Student: The target is a Trichinella sequence from the retrovirus-related Pol polyprotein of transposon TNT 1-94: MDFKLQVDKLESASNWSRWKRQIQLVLRHHAVLEVATGKKVAPMAPPAGSNAENLKKHEEALKAFEKEDTLAQLILVSSMNDANVELTATSKSSAEIWQKLTAMSY

The starting binder is an antibody Fv: VH: QVQLVQSGAEVKKPGASVKVSCKAFGYRLLGNQIHWVRQAPGQGLEWVGWIFPANGYTNYAQKFQGRVTMTRDTSISTAYMELSRLRSDDTAVYYCARQGVLNLESNIWGQGTMVTVSS VL: DIQMTQSPSSVSASVGDRVTIACRASESIGKNLNWYQQRPGKAPQLLIYAADNLKSGVPSRFSGSGSGTDFTLTINSLQPEDFATYYCQQADYFTATFGGGTKLEIK

The two are predicted to dock like this:
């Protein structure tokens, strides 16, 4: 799919609403909106003593989630000015980035 | 202006490792993937892998899995590629390149680093 | 990894000619296809992104087309500066695979 949406970088509260609308469309297009908003979370660690099959299934699910989360982070961070990138630089997930930006702009 | 500046040429013996640096000027090394691409003399471009500097995530081409390590130090806006257990067919120019995520036409290449592997 | 097959491997042409270079992906990549120009001793330069979008500053004699698995770079009315090697690249957010290259030489 050719995705040429022009997204102005997030600067401040002044362009928050427009930026949010546009970036949610991008995140939805890539099927990572729920990861970015925290509605989809990392799979829970399996119980102690789980068999090899269940450990492998967990590892595959975690890897799939990490791939989605990385894509969400790439999208979010690339759409922010340097100041906002620095303010969110310690975040470990796309949902954490999203939460920090939301809290700063209200 | 935005630039990627790479470390100087290296001459190595088979079995050694090489670590090439890529320093970003004019922007913070955080929000875009840094790709590594090599080109053996007279040959085509070969993708080695990328690193996402914001979280340190990497993805390597299958051919290099197990021999390449990509890292970064965001405090000095520098990405690194280390290739181990070198052999003569690793002789190539190694480029780092920034590729835009949302601005698909954004694309900046370093000047290249010649790595020569010979006995 | 996705395989990118580029043809021809070389082409000999004269100034003013029209040249067409093909690139085929081993599986559908939508429009996630870039074209690069590389002059000897220089880093590659982006010409076309997303199959058919001209990068700012690239002459309009360059055009790209295709989607899915089959892609074409066309150069109309070749100029002396166009004699270089051209690469296609599949690039989604996770991988980036180059074709083997097409060397465009003066006849």
């Amino acid at each position: 799919m050719d995705f040429k949406l022009q997204v102005d970088k997030l600067e401040s509260a002044s362009n928050w609403s427009r930026w949010k609308r546009q970036i949610q469309l991008v995140l939805r297009h890539h099927a990572v909106l729920e990861v970015a908003t925290g509605k989809k979370v990392a799979p829970m660690a399996p119980p102690a003593g789980s068999n090899a099959e269940n450990l492998k299934k967990h590892e595959e699910a975690l890897k799939a989630f990490e791939k989605e989360d990385t894509l969400a982070q790439l999208i979010l961070v690339s759409s922010m000015n340097d100041a906002n990138v620095e303010l969110t630089a310690t975040s470990k997930s796309s949902a954490e980035i999203w939460q920090k930006l939301t809290a700063m702009s209200y | 202006q935005v630039q990627l500046v790479q470390s100087g040429a290296e001459v190595k013996k088979p079995g050694a490792s090489v670590k090439v640096s890529c320093k970003a000027f004019g922007y913070r090394l955080l929000g875009n993937q840094i790709h590594w691409v090599r080109q053996a003399p007279g040959q085509g471009l070969e993708w080695v892998g990328w690193i996402f500097p914001a979280n340190g995530y990497t993805n390597y081409a299958q051919k290099f899995q197990g021999r390449v390590t990509m890292t970064r130090d965001t405090s000095i806006s520098t990405a690194y590629m280390e290739l181990s257990r070198l052999r003569s067919d690793d002789t190539a120019v190694y480029y780092c390149a920034r590729q835009g995520v949302l601005n698909l036409e954004s694309n900046i290449w370093g000047q290249g680093t010649m790595v020569t592997v010979s006995s | 990894d996705i395989q990118m097959t580029q043809s021809p491997s070389s082409v000999s042409a004269s100034v003013g000619d029209r040249v067409t270079i093909a690139c085929r992906a081993s599986e559908s990549i939508g429009k996630n296809l870039n074209w690069y120009q590389q002059r000897p001793g220089k880093a590659p330069q982006l010409l076309i992104y997303a199959a058919d979008n001209l990068k700012s500053g690239v002459p309009s004699r360059f055009s790209g087309s295709g989607s899915g698995t089959d892609f074409t770079l066309t150069i109309n009315s070749l100029q002396p500066e166009d004699f270089a090697t051209y690469y296609c690249q599949q690039a989604d957010y996770f991988t980036a695979t180059f074709g083997g290259g097409t060397k465009l030489e003066i006849k």

Where do they meet?

Tutor: Mostly along the target's helical stretch from K67 to S79. Heavy Q33, F52 and V101 gather around target L74, while light Y93 and F94 cover target L71. Numbering runs sequentially along each chain, without an antibody scheme. All structures and binding effects here are predictions from modelled interfaces, not measurements.

Student: Heavy Q33, in CDR-H1, rests against target L74. What does Q33Y do to the strength of the complex?

Tutor: It is predicted to weaken it greatly, so the start remains the incumbent. No reliable pose emerges, leaving no contacts to explain why.

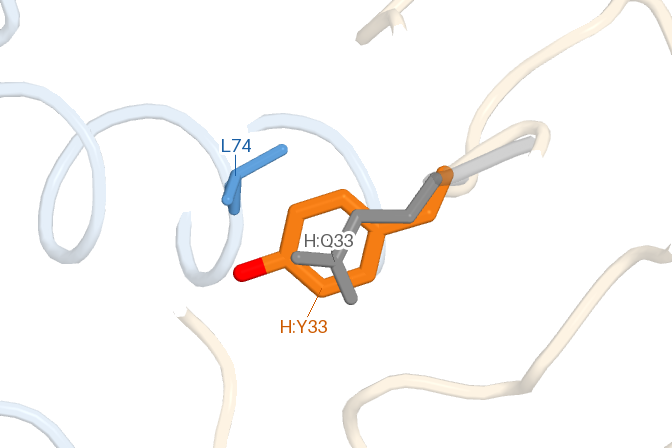
Heavy Q33Y is shown by target L74, with the old side chain gray, the new one orange and target residues blue. Dashes in these pictures mark polar contacts in a single prediction; the discussion ignores those that don't recur across predictions.

Student: Light G30, in CDR-L1, has no steady target contact. Does G30K strengthen the binder's hold?

Tutor: Yes, predicted binding improves, and this candidate becomes the incumbent. The lysine has no steady partner either, but the pose shifts. Heavy E105 forms a salt bridge with target K4, and heavy W50 replaces heavy Y57 against target T70. The benefit seems indirect.

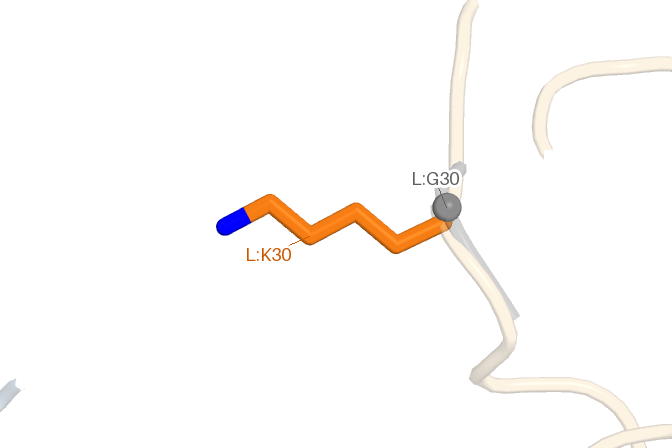
Light G30K is shown with the old binder laid onto the new pose.

Student: Heavy Q99, in CDR-H3, also lacks a steady contact. Is Q99H a gain or a loss for binding?

Tutor: Seemingly a wash in the predictions, so the incumbent stays. Histidine finds no lasting partner. In a shifted pose, light F94 regains target L71 while heavy E105 loses its salt bridge, and such changes may cancel.

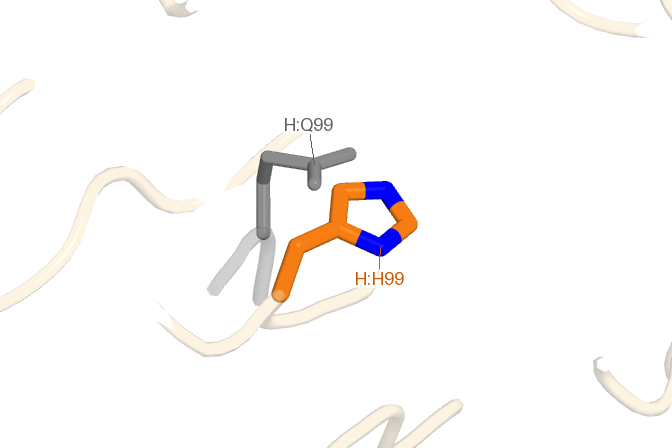
Heavy Q99H is shown with no target residue near enough to draw.

Student: Heavy R28 touches target D82 and pairs with target E86, while heavy L102 lies against target S78 and S79. Would R28Y+L102K bind better or worse than the incumbent?

Tutor: Worse, by prediction. The binder sits differently, with the tyrosine lacking steady contact and the lysine only grazing target V26. Losing the salt bridge could hurt, as could putting a charge where leucine packed, but the two can't be separated.

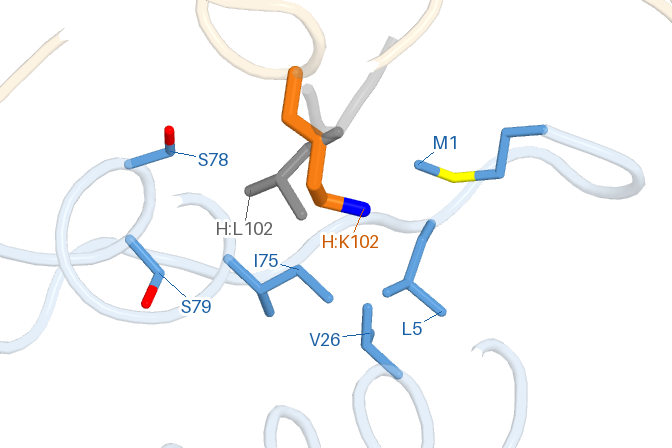
Heavy L102K is shown among target residues including V26, I75, S78 and S79.

Student: Light Y93, in CDR-L3, contacts target L71 and L74. Up, down or flat: how does Y93A affect binding?

Tutor: Down, as modelled. Alanine scarcely reaches either leucine, and the pose shifts. A methyl group is probably too small to cover this hydrophobic patch.

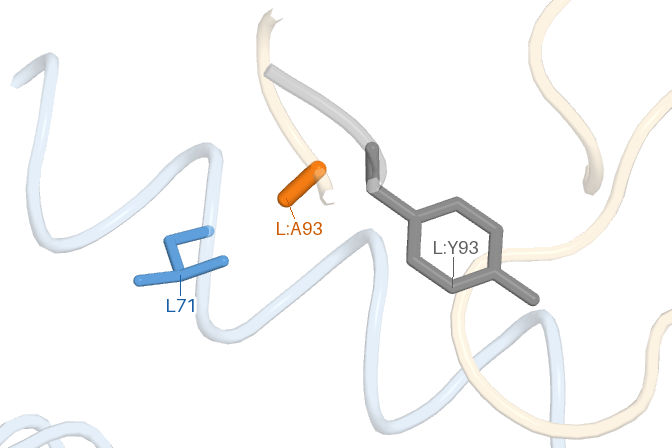
Light Y93A is shown by target L71, with the old binder laid onto the new pose.

Student: Heavy E105, in CDR-H3, makes that salt bridge to target K4. What does E105R do to the complex?

Tutor: It weakens it sharply in the predictions. Arginine merely brushes target Q6, and heavy L102 loses target S78 as the pose moves. The bridge also disappears with heavy Q99H at no net cost, so a bulky positive group near target K4 may be the larger problem.

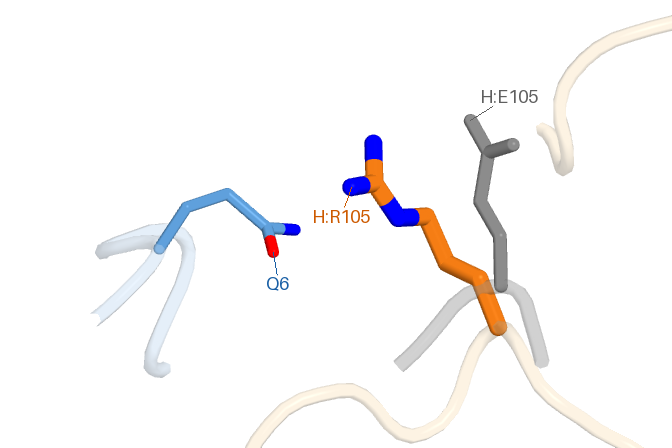
Heavy E105R is shown by target Q6, with the old binder laid onto the new pose.

Student: Heavy G31 grazes target V77, and heavy N55, in CDR-H2, hydrogen-bonds to target Q73. Does G31T+N55I strengthen the hold?

Tutor: Yes, computed binding is stronger, and both mutations join the incumbent. Threonine settles against target V77 and S78, plausibly filling space that glycine leaves empty. Isoleucine only skims target Q73 and L74, while heavy Y57 takes over the hydrogen bond. Neither mutation can be credited alone.

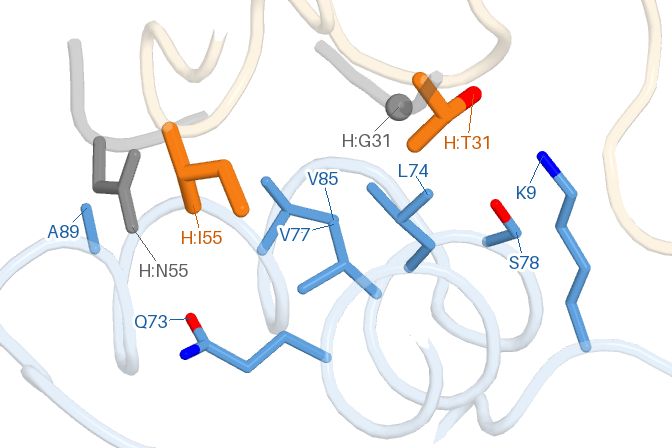
Heavy G31T+N55I is shown with target residues including Q73, L74, V77 and S78.

Student: Heavy F52, in CDR-H2, covers target L74 and V77. Is F52L a gain or a loss?

Tutor: A large predicted loss. Leucine keeps target L74 but gives up V77, and light F94 loses target L71. The broad ring seems necessary to span both hydrophobic side chains.

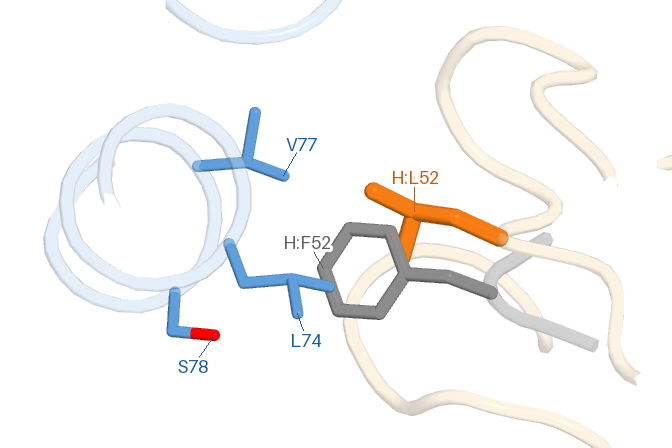
Heavy F52L is shown with target L74, V77 and S78.

Student: Light Y93 now touches target H30 and L71, and light F94 lies across target K67, T70 and L71. Would Y93F+F94E bind better or worse?

Tutor: It is expected to bind worse. Light F93 keeps only target L71. The glutamate gains a salt bridge to target K67 but abandons T70 and L71. An exposed charge pair may not repay the lost packing, though either mutation could contribute.

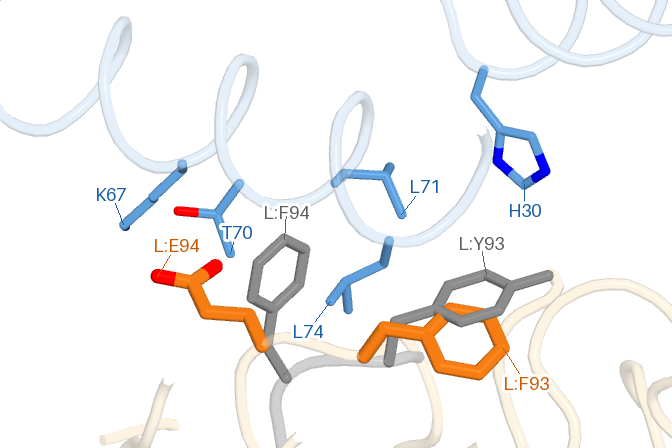
Light Y93F+F94E is shown with target H30, K67, T70, L71 and L74.

Student: Heavy N32 just reaches target S78, and heavy A54 brushes target V77 and V85. Up, down or flat for N32Y+A54N?

Tutor: Far down, by prediction. The tyrosine has no steady contact, and the asparagine only grazes target V77. Heavy L30 loses target D82, and heavy T31 loses target S78. The added bulk may unseat CDR-H1, but which mutation matters is unclear.

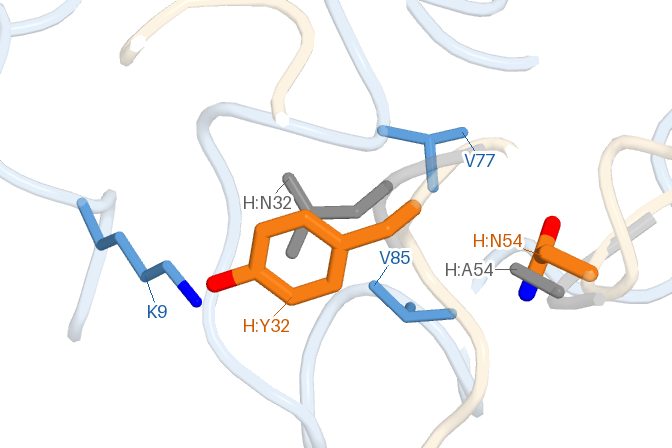
Heavy N32Y+A54N is shown with target K9, V77 and V85.

Student: Heavy L102, in CDR-H3, sits against target S78 and S79. What does L102I do to the complex's strength?

Tutor: Nothing notable is predicted, so leucine stays. Isoleucine keeps both serines and adds target I75. Similar size and hydrophobicity probably let it do the same job.

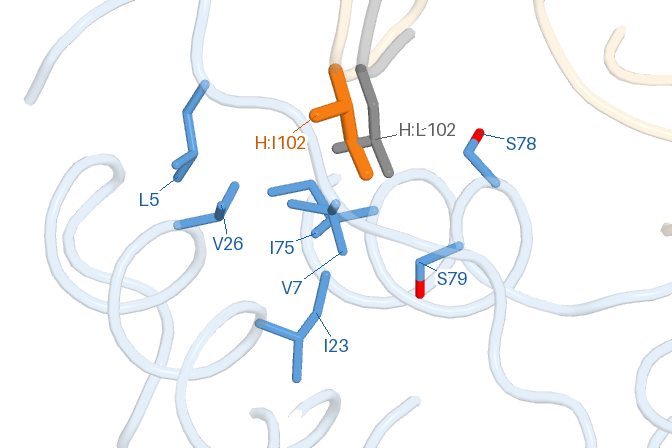
Heavy L102I is shown among target residues including V26, I75, S78 and S79.

Student: Light Y93 still contacts target H30 and L71. Does Y93V strengthen the hold?

Tutor: No, modelled binding stays roughly level, and tyrosine is kept. Valine loses target H30 but, unlike alanine, stays packed against L71. That suggests covering the leucine matters more than having a ring.

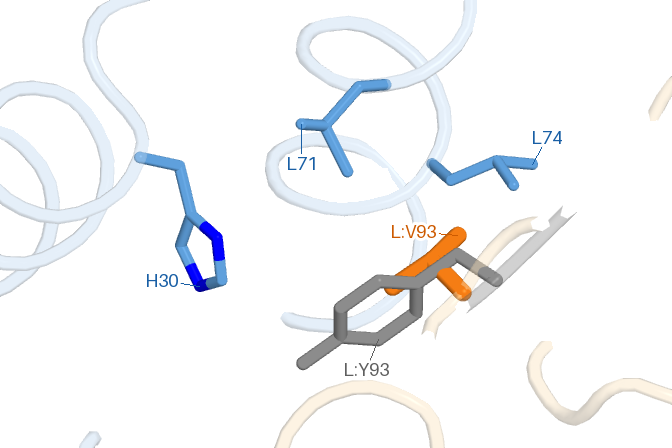
Light Y93V is shown with target H30, L71 and L74.

Student: Heavy L30 touches target D82, and light F94 spans target K67, T70 and L71. Is heavy L30V + light F94Y a gain or a loss?

Tutor: Seemingly a large loss in predicted binding. As the pose shifts, valine meets target V85. The tyrosine lies along target K63, E66 and K67, hydrogen-bonding to E66, while heavy T31 loses target V77 and S78. The hydroxyl may draw the ring off its patch, although the valine could share the blame.

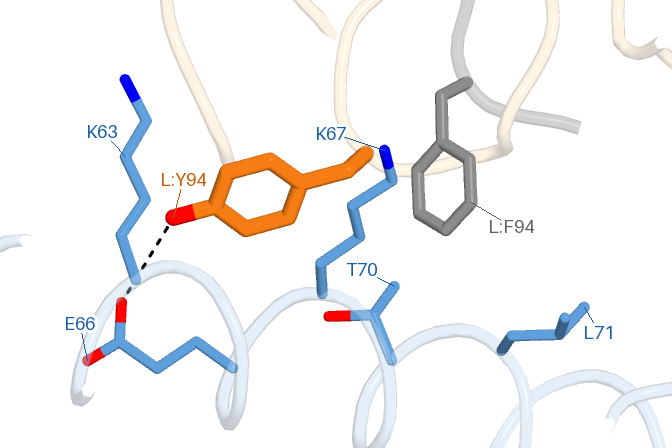
Light F94Y is shown with target K63, E66, K67, T70 and L71.

Student: Heavy N32 and Q33 now only graze target S78 and L74, respectively. Would N32Y+Q33Y bind better or worse than the incumbent?

Tutor: Better, by prediction, and both are carried forward. Heavy Y33 presses against target L74, while heavy Y32 has no steady contact. Heavy T31 gains a hydrogen bond to target K9, and heavy L102 trades the serines for target V26. A ring on leucine plausibly helps, yet each mutation also appears in a much poorer candidate. Their value apparently depends on each other or on the surrounding sequence.

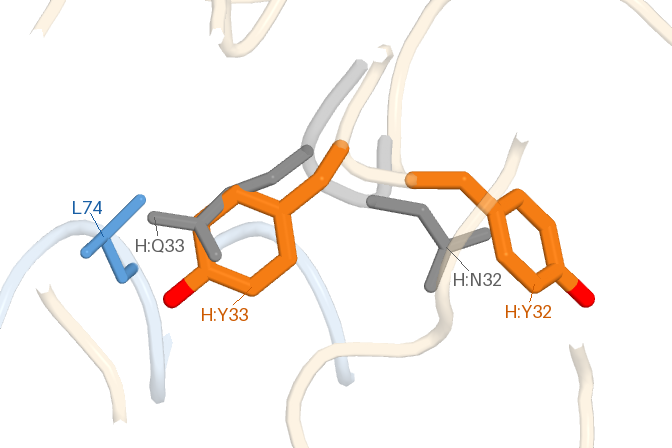
Heavy N32Y+Q33Y is shown with target L74.

Student: Heavy V101, in CDR-H3, nestles against target L74 and S78, and light F94 still covers target K67, T70 and L71. Up, down or flat for heavy V101Y + light F94Q?

Tutor: Far down, as computed. The tyrosine swaps valine's packing for a hydrogen bond to target H30, and glutamine scarcely reaches target K67. Losing both hydrophobic footholds is the likely cause, with their shares unresolved.

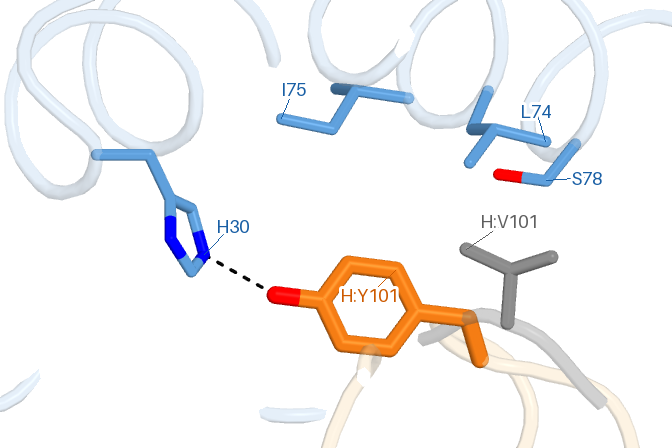
Heavy V101Y is shown with target H30, L74, I75 and S78.

Student: Which candidate is best overall?

Tutor: The one carrying light G30K and heavy G31T+N32Y+Q33Y+N55I. It has a confidently modelled interface and is predicted to bind far better than the start: VH: QVQLVQSGAEVKKPGASVKVSCKAFGYRLLTYYIHWVRQAPGQGLEWVGWIFPAIGYTNYAQKFQGRVTMTRDTSISTAYMELSRLRSDDTAVYYCARQGVLNLESNIWGQGTMVTVSS VL: DIQMTQSPSSVSASVGDRVTIACRASESIKKNLNWYQQRPGKAPQLLIYAADNLKSGVPSRFSGSGSGTDFTLTINSLQPEDFATYYCQQADYFTATFGGGTKLEIK

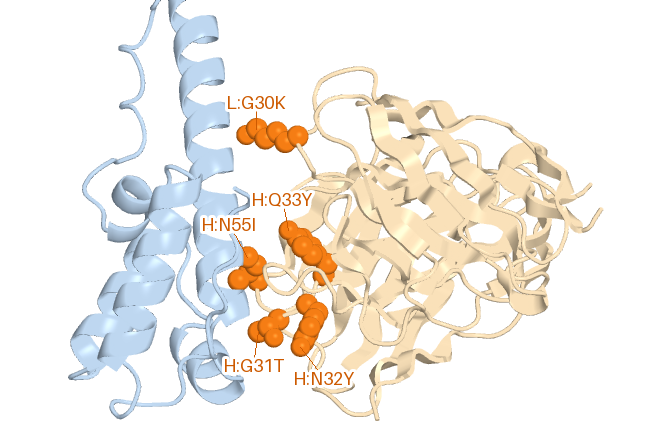
The final complex is shown with the target pale blue, the binder pale orange and side chains that differ from the start as orange spheres.

Student: So what does this target want from a binder?

Tutor: The predictions favor close hydrophobic cover of target L71, L74 and V77. That means a ring at heavy 52, compact valine at heavy 101, leucine or isoleucine at heavy 102, phenylalanine at light 94, and more than alanine at light 93. Tyrosine suits heavy 33 in the final setting, alongside heavy Y32.

Around that core, the favored design makes hydrogen bonds from heavy T31 to target K9, heavy Y57 to target Q73, light Y93 to target H30 and light N53 to target K4.

The predictions disfavor arginine at heavy 105 and shrinking heavy F52. With less certainty, since those mutations come paired, they also disfavor lysine at heavy 102 and trading the packing of heavy V101 or light F94 for polar contacts.